The antibody Fv examined here covers a patch of Peptidase inhibitor I78 from Brevundimonas, where a loop rich in proline and valine lies among short helices and strands. A structure prediction model supplies every structure and binding outcome below; none is measured.

Target sequence: MNPTADLCRAGEMQWLVGKPKTEIPVPVDVVSRRVTCTTCPVTEDYSPTRLNIFFNEQTSVVEQVRCG

Starting Fv: VH: QVQLVQSGAEVKKPGSSVKVSCKASGGTFSRHVYHWVRQAPGQGLEWMGEILPVLDEIDYNQRFKGRVTITADESTSTAYMELSSLRSEDTAVYYCARPPFFAGSAVNTIWGQGTLVTVSS VL: DIVMTQTPLSLSVTPGQPASISCRSSQSLLHDNGNTYLHWYLQKPGQSPQLLIYEVSNRASGVPDRFSGSGSGTDFTLKISRVEAEDVGVYYCMQSSKETLTFGQGTKLEIK

Predicted starting complex, target first:
């Protein structure tokens, strides 16, 4: 793992953790990133350039932002 | 309360360029998507493109064939749209907007006041 | 690009009566993530557009409950249960489900 690599720029988006999902900025190319609930099914593939934003389905609060 | 304040009206000659500014108040400038939408006189709305400054993510409407350049300056909380090679049909009111399009509730859409660009010979 | 077709293009309504505006898209607006990003805007005379309804049926903050949205796939409807004088203007549907954001051509609502 390259410790300086953040190819999806998840570090720039950590401010979302703890925010309502309504604060997620969504450009028109929504397919290039994954916004879904923490327990919702996701594909098993890994993509280092894909931004993932996971929210709690019950609270609608963002819990995790990571590449994959 | 957040406001989007745009630069003033401009009169331009065909073949020149115009750069419209959109200054956001209220902090967190870079964390929002800023759209540019235009409206020719008596006509409907046309999306031109968008920017998410925090990621420097920019998307353009292909109908403008690379004539549009969208940028942002975080130090001044200002988004910009530059339209080059102006034609008379580019005469329109140009809006910046900060609409939240995600499945969120209740975040109010904020539009700038509009900037009239008149292209005449 | 997805073509958004509104009907009618013009609507004249007696105050207090209902109004209904249709929006049809050239392709399904169902996004791969299961959401439908179809929105309605109102542009009052001399003003910037304002969001009324997002994601088919959700009213934006401050929008009266006389406004409602419905539909799925390619067919969507905005309804006003009781038209008031402040409702005059041009109504636009807009999709953000696919690549380029596109608007309908607008429906002008007038009071007769």
């Amino acid at each position: 793992m390259n410790p300086t690599a953040d190819l999806c720029r998840a570090g720039e988006m950590q401010w979302l953790v703890g925010k309502p999902k309504t604060e997620i900025p969504v450009p028109v190319d929504v397919v290039s990133r994954r916004v879904t609930c923490t327990t919702c099914p996701v594909t098993e593939d890994y993509s280092p350039t894909r931004l993932n934003i996971f929210f709690n389905e019950q609270t609608s609060v963002v819990e995790q932002v990571r590449c994959g | 309360q957040v406001q989007l304040v745009q630069s003033g009206a401009e009169v331009k000659k065909p073949g020149s360029s115009v750069k419209v500014s959109c200054k956001a108040s209220g902090g967190t400038f870079s964390r929002h998507v800023y759209h540019w939408v235009r409206q020719a006189p008596g006509q409907g709305l046309e999306w031109m493109g968008e920017i998410l400054p925090v990621l420097d993510e920019i998307d353009y409407n292909q109908r403008f064939k690379g004539r549009v350049t969208i940028t942002a300056d975080e130090s001044t909380s200002t988004a910009y749209m530059e339209l080059s090679s102006l034609r008379s049909e580019d005469t329109a009111v140009y809006y910046c907007a900060r609409p939240p399009f995600f499945a969120g509730s209740a975040v109010n859409t904020i539009w700038g006041q509009g900037t009239l660009v008149t292209v005449s010979s | 690009d997805i073509v958004m077709t509104q009907t009618p293009l013009s609507l004249s309504v007696t105050p207090g009566q209902p109004a209904s505006i249709s929006c049809r898209s050239s392709q399904s607006l169902l996004h791969d993530n299961g959401n439908t990003y179809l929105h309605w805007y109102l542009q009052k005379p001399g003003q910037s557009p304002q969001l009324l309804i997002y994601e088919v049926s959700n009213r934006a903050s401050g929008v009266p409950d006389r406004f409602s949205g419905s539909g799925s796939g390619t067919d969507f409807t905005l309804k006003i249960s009781r038209v008031e004088a402040e409702d005059v203007g041009v109504y636009y549907c807009m999709q953000s489900s696919k690549e380029t954001l596109t608007f309908g051509q607008g429906t002008k609502l007038e009071i007769k």

Numbering is sequential along each chain and follows no antibody scheme. Each mutant is made from, and compared with, the incumbent, the best design so far.

## Mutant 1

Heavy-chain L52F enlarges a CDR-H2 leucine that rests on target P25. Predicted binding is essentially unchanged. The phenylalanine keeps P25 and reaches target M13, but the pose shifts and heavy-chain V54 loses M13, so gain and loss may cancel. Leucine stays.

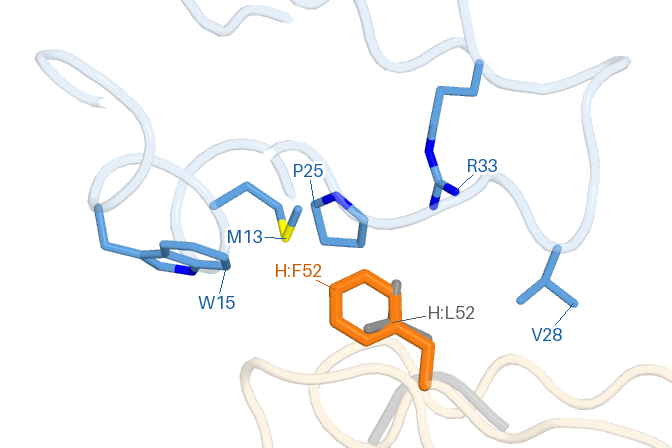
Heavy-chain L52F, with the old side chain gray, the new one orange, and target residues including M13 and P25 blue. Here and below, any dashes link polar atoms that lie close in one sampled model; the text counts only contacts that most of the models share.

## Mutant 2

Heavy-chain L52I, D56R and A103G come together. L52 touches target P25, D56 grazes target R9, and A103 has no stable contact. The mutant is a poorer predicted binder, and the model cannot place it reliably. Repulsion between the new arginine and R9 is one possible cause.

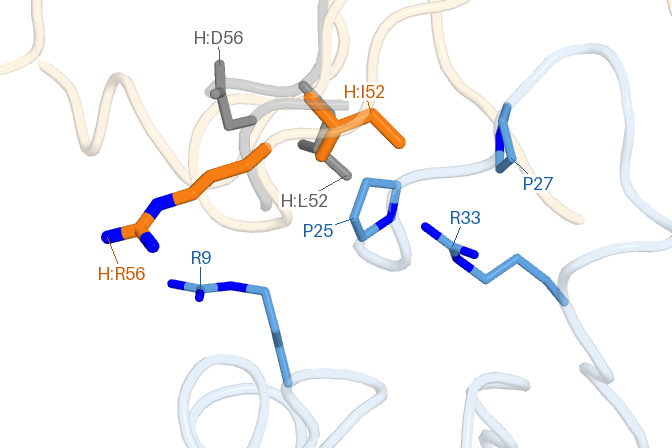
Heavy-chain L52I and D56R near target R9 and P25.

## Mutant 3

Heavy-chain L55V and G104E alter a leucine that lies against target R9 and M13, hydrogen-bonding to R9 through its backbone, and a glycine with no steady partner. The modelled interaction gets weaker, and no dependable pose emerges. Valine may be too short here, though the glutamate could also be responsible.

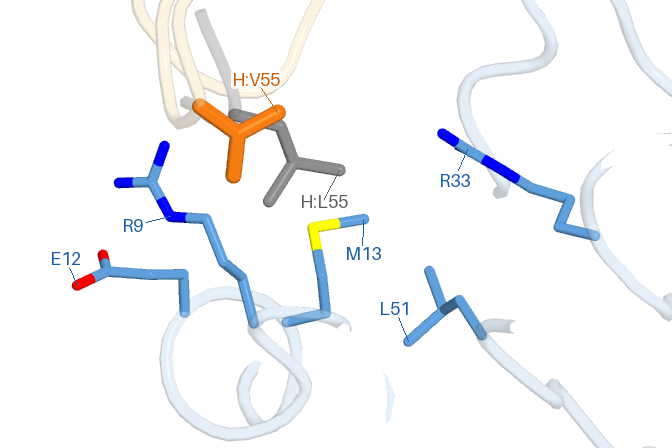
Heavy-chain L55V, overlaid on the incumbent's pose, with target R9, E12 and M13.

## Mutant 4

Heavy-chain R31F joins light-chain H31F and L101I. The arginine contacts target W15, the leucine target V28, and the histidine nothing consistently. By the model, this mutant is less likely to bind. Its placement is uncertain, leaving no contacts to explain why.

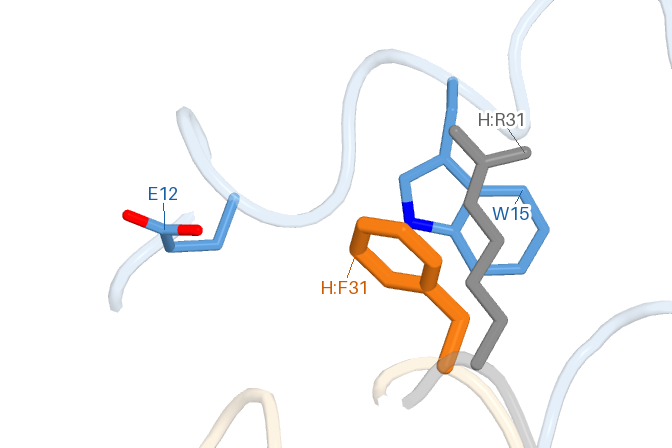
Heavy-chain R31F, overlaid on the incumbent's pose, with target E12 and W15.

## Mutant 5

Heavy-chain F101N and G104A, with light-chain N33D, change three residues that lack steady target contacts. The result is a better predicted binder and becomes the incumbent. A104 now meets target T22, N101 brushes target V26, and D33 remains unengaged. Heavy-chain L55 adds target E12, while heavy-chain R31 nears the similarly charged target K19. Alanine's methyl group may supply useful packing, but its effect is not isolated.

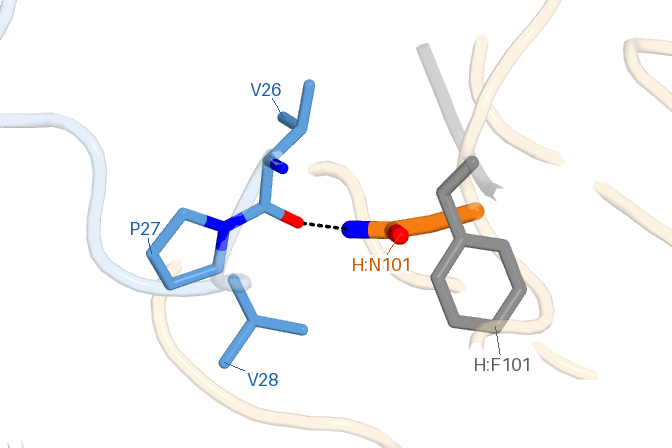
Heavy-chain F101N beside target V26, P27 and V28.

## Mutant 6

Heavy-chain R31V and E50M replace the arginine on target W15 and a glutamate that contacts target P27 and V28, hydrogen-bonding to the V28 backbone. The modelled interaction gets much weaker, with no reliable pose. Methionine cannot match a carboxylate as a hydrogen-bond acceptor, which may contribute.

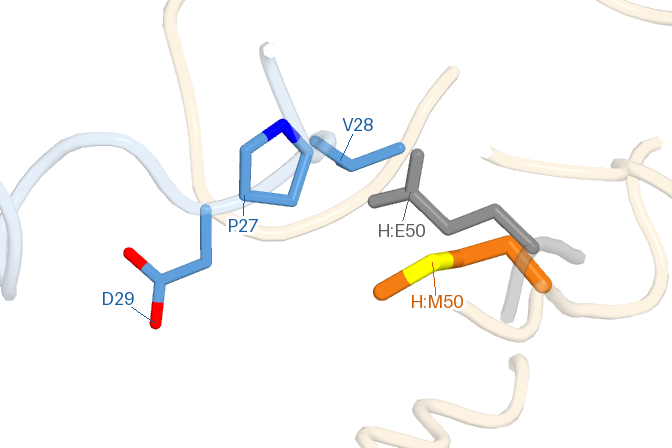
Heavy-chain E50M with target P27, V28 and D29.

## Mutant 7

Heavy-chain R31M and light-chain L101V alter the residues lying on target W15 and V28, respectively. This is a poorer predicted binder. Both contacts survive, and heavy-chain N101 gains target P25 and a hydrogen bond to the E23 backbone. The like-charge pairing with target K19 disappears, but another forms between heavy-chain E57 and target D29. The smaller side chains may pack less well.

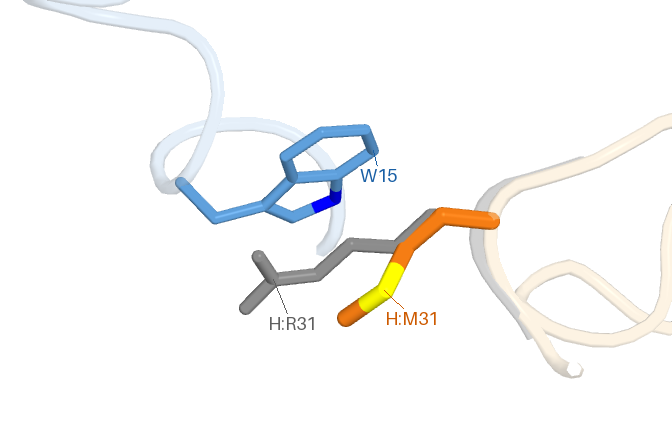
Heavy-chain R31M against target W15.

## Mutant 8

Heavy-chain R31K, alone, keeps the positive charge of the arginine beside target W15 and K19. The mutant is probably less likely to bind, by the model. Lysine still touches W15, and heavy-chain N101 gains target P25. Arginine's flat guanidinium group may suit the tryptophan ring better than an amine does.

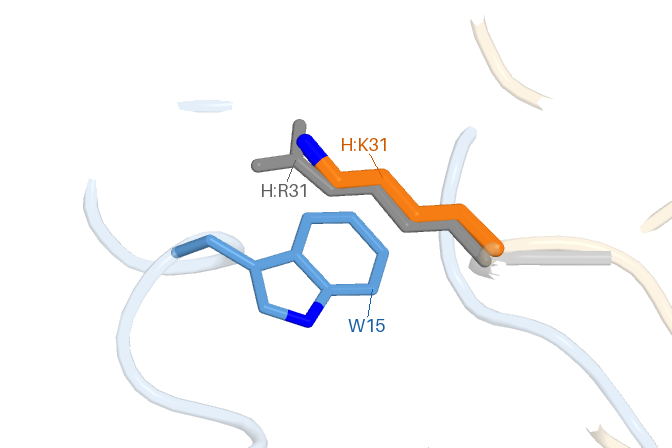
Heavy-chain R31K against target W15.

## Mutant 9

Heavy-chain R31W, V33Y and L55D are combined. On the target, R31 touches W15, V33 touches P25 and P27, and L55 touches R9, E12 and M13. A far poorer predicted binder results, without a trustworthy pose. The aromatic rings may crowd the interface, and aspartate may repel E12.

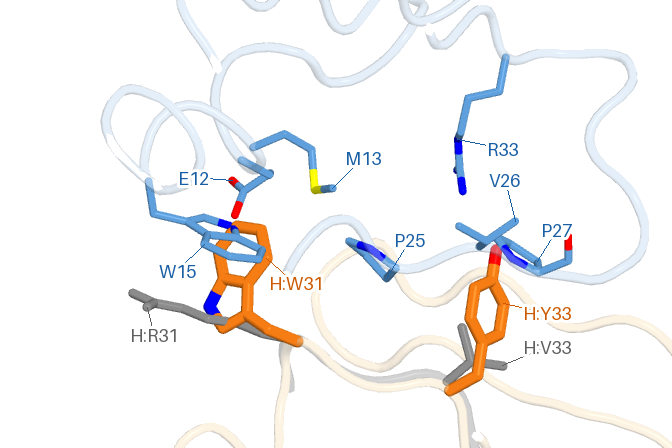
Heavy-chain V33Y and R31W, overlaid on the incumbent's pose, with target W15, P25 and P27.

## Mutant 10

Light-chain S96V and E99K lie in CDR-L3, where both original residues skim target V28 and the glutamate also skims D29. The modelled interaction gets stronger, and both substitutions are carried forward. V96 packs against V28, while K99 forms a salt bridge with D29 and a backbone-to-backbone hydrogen bond with V28. Heavy-chain L52 and E57 gain target P27, although E57 also approaches D29. Hydrophobic packing and the charge reversal plausibly both help.

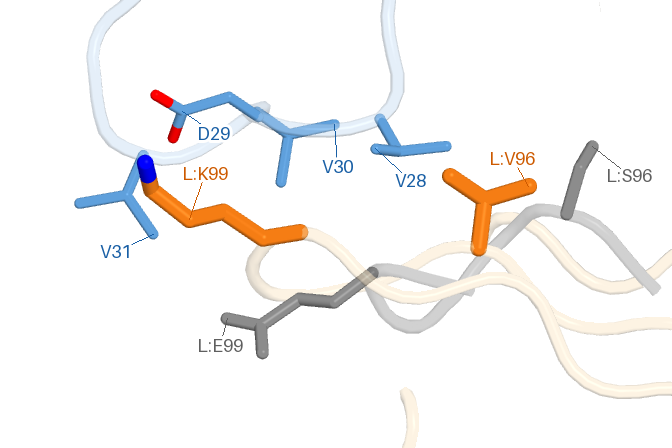
Light-chain E99K and S96V with target V28 and D29.

## Mutant 11

Heavy-chain V107S makes a CDR-H3 residue with no stable target contact smaller and polar. By the model, the mutant is more likely to bind, and it becomes the incumbent. Serine has no steady contact either, yet light-chain D33 now meets target R34, and both it and light-chain N35 hydrogen-bond to the target V35 backbone. Heavy-chain N101 releases target E23 and P25, and light-chain L101 releases V28. The effect seems indirect, perhaps a resettling of the loops.

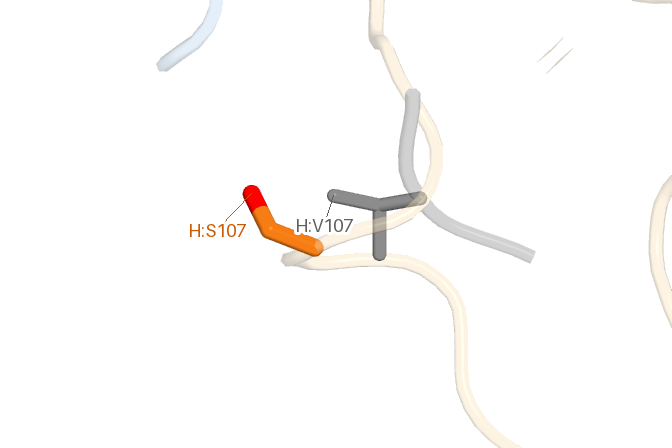
Heavy-chain V107S, with no target residue near enough to draw.

## Mutant 12

Heavy-chain N101L removes an asparagine that now hydrogen-bonds to the target T22 backbone and touches I24. The modelled interaction gets far weaker. Leucine contacts target V26 instead, and despite packing gains elsewhere, heavy-chain F102 loses target I24 and heavy-chain A103 loses target K21. The asparagine's amide likely holds CDR-H3 in position.

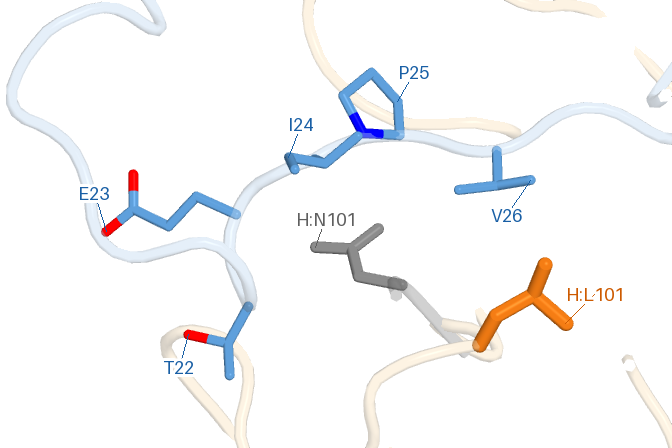
Heavy-chain N101L with target T22, I24 and V26.

## Mutant 13

Heavy-chain E50F replaces only the glutamate that touches target P27 and V28 and hydrogen-bonds to the V28 backbone. The mutant is a much poorer predicted binder. Phenylalanine keeps the packing but loses the hydrogen bond, and contacts elsewhere rearrange. Consistent with the mutant carrying E50M, a greasy side chain seems unable to replace that polar anchor.

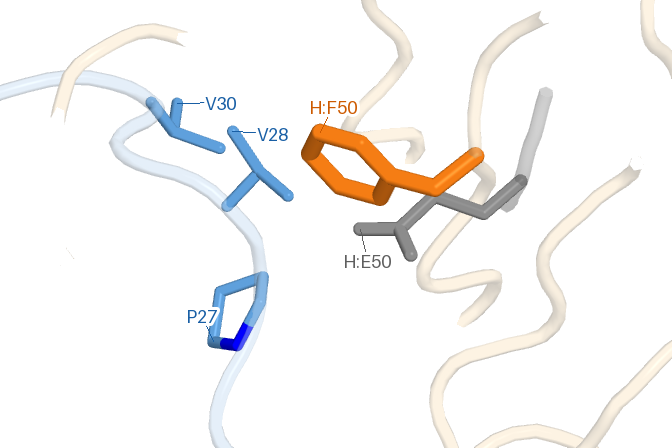
Heavy-chain E50F with target P27, V28 and V30.

## Mutant 14

Light-chain K99V exchanges the lysine that pairs with target D29 and shares a backbone hydrogen bond with V28. Binding becomes less likely, by the model. Valine loses both interactions and only grazes V28, and light-chain H31 loses its hydrogen bond to the target R33 backbone. This suggests that lysine contributes in its own right, probably through its charge and reach.

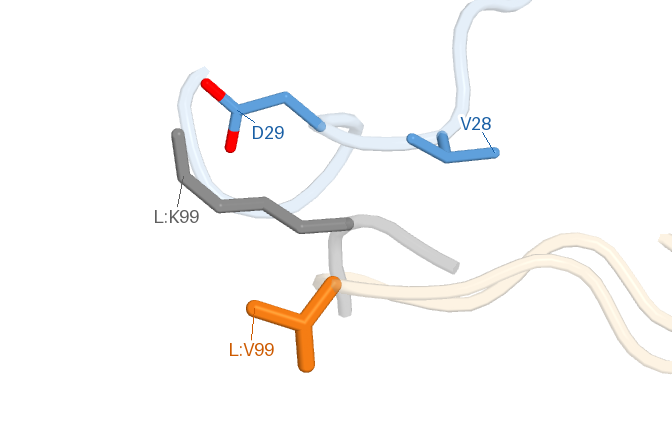
Light-chain K99V with target V28 and D29.

## Mutant 15

Heavy-chain L52P and F102Y accompany light-chain N35F. L52 rests on target P25, and N35 hydrogen-bonds to the target V35 backbone. F102 nestles among target K21, I24, V35 and F55, pairing backbones with I24. The model finds this mutant far less likely to bind and cannot settle its pose. Proline may distort CDR-H2, tyrosine's hydroxyl may not fit the pocket, and phenylalanine lacks asparagine's hydrogen-bonding amide.

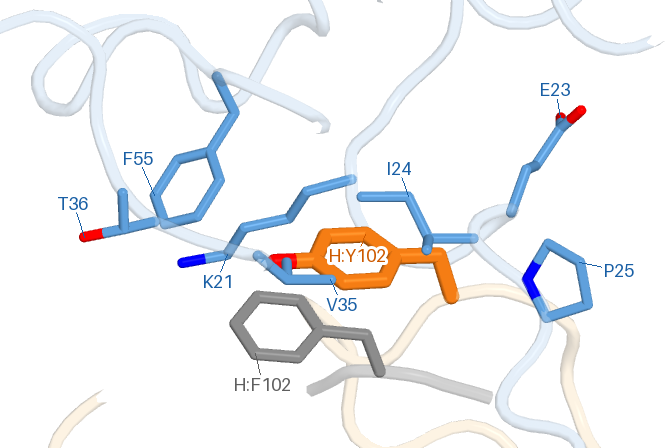
Heavy-chain F102Y, overlaid on the incumbent's pose, with target K21, I24, V35 and F55.

## Mutant 16

Heavy-chain D56M and F102M come with light-chain K99P. D56 has no steady contact, F102 occupies the pocket just described, and K99 engages target V28 and D29. The modelled interaction gets much weaker. M56 merely brushes target R9, and M102 keeps target I24 and V35 but loses K21 and F55. P99 touches target V30 but forfeits the salt bridge and backbone hydrogen bond, while light-chain H31 loses its hydrogen bonds too. An underfilled pocket and proline's lack of charge and backbone NH are likely contributors.

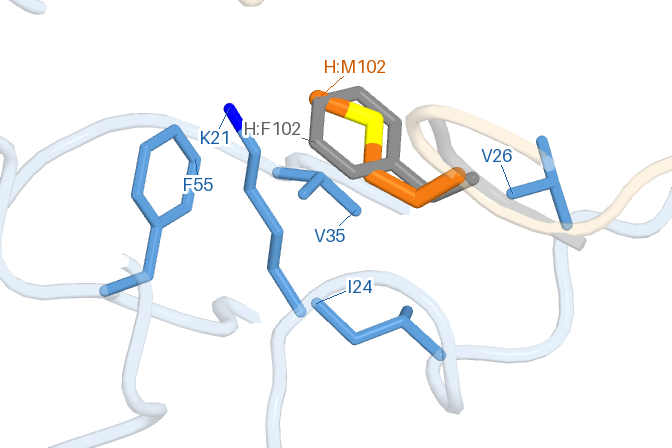
Heavy-chain F102M with target K21, I24, V35 and F55.

## What the predictions favor

The best design is mutant 11, a far better predicted binder than the start. It carries heavy-chain F101N, G104A and V107S, and light-chain N33D, S96V and E99K.

Final Fv: VH: QVQLVQSGAEVKKPGSSVKVSCKASGGTFSRHVYHWVRQAPGQGLEWMGEILPVLDEIDYNQRFKGRVTITADESTSTAYMELSSLRSEDTAVYYCARPPNFAASASNTIWGQGTLVTVSS VL: DIVMTQTPLSLSVTPGQPASISCRSSQSLLHDDGNTYLHWYLQKPGQSPQLLIYEVSNRASGVPDRFSGSGSGTDFTLKISRVEAEDVGVYYCMQVSKKTLTFGQGTKLEIK

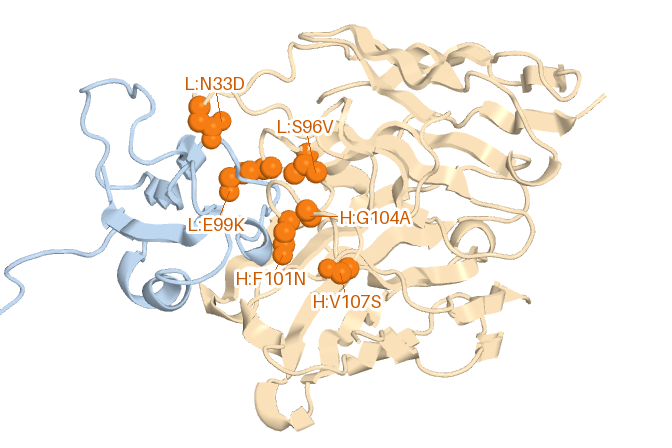
The final complex, with the target pale blue, the binder pale orange, and side chains that differ from the start as orange spheres.

The predictions favor a binder that surrounds the target's P25 to V31 loop with hydrophobic packing while hydrogen-bonding to exposed backbone. Single substitutions most clearly support heavy-chain glutamate 50 for the target V28 backbone, heavy-chain asparagine 101 for the target T22 backbone, light-chain lysine 99 for target D29, and serine over valine at heavy-chain 107. Arginine is probably preferred at heavy-chain 31, against target W15.

Contacts and combined substitutions suggest, less firmly, phenylalanine at heavy-chain 102 for the pocket at target F55, leucine at heavy-chain 55 against target M13, valine at light-chain 96 against target V28, and polar residues at light-chain 31, 33 and 35 along the target backbone. Above all, the predictions disfavor trading a polar anchor for a hydrophobic side chain, even one that still touches the target.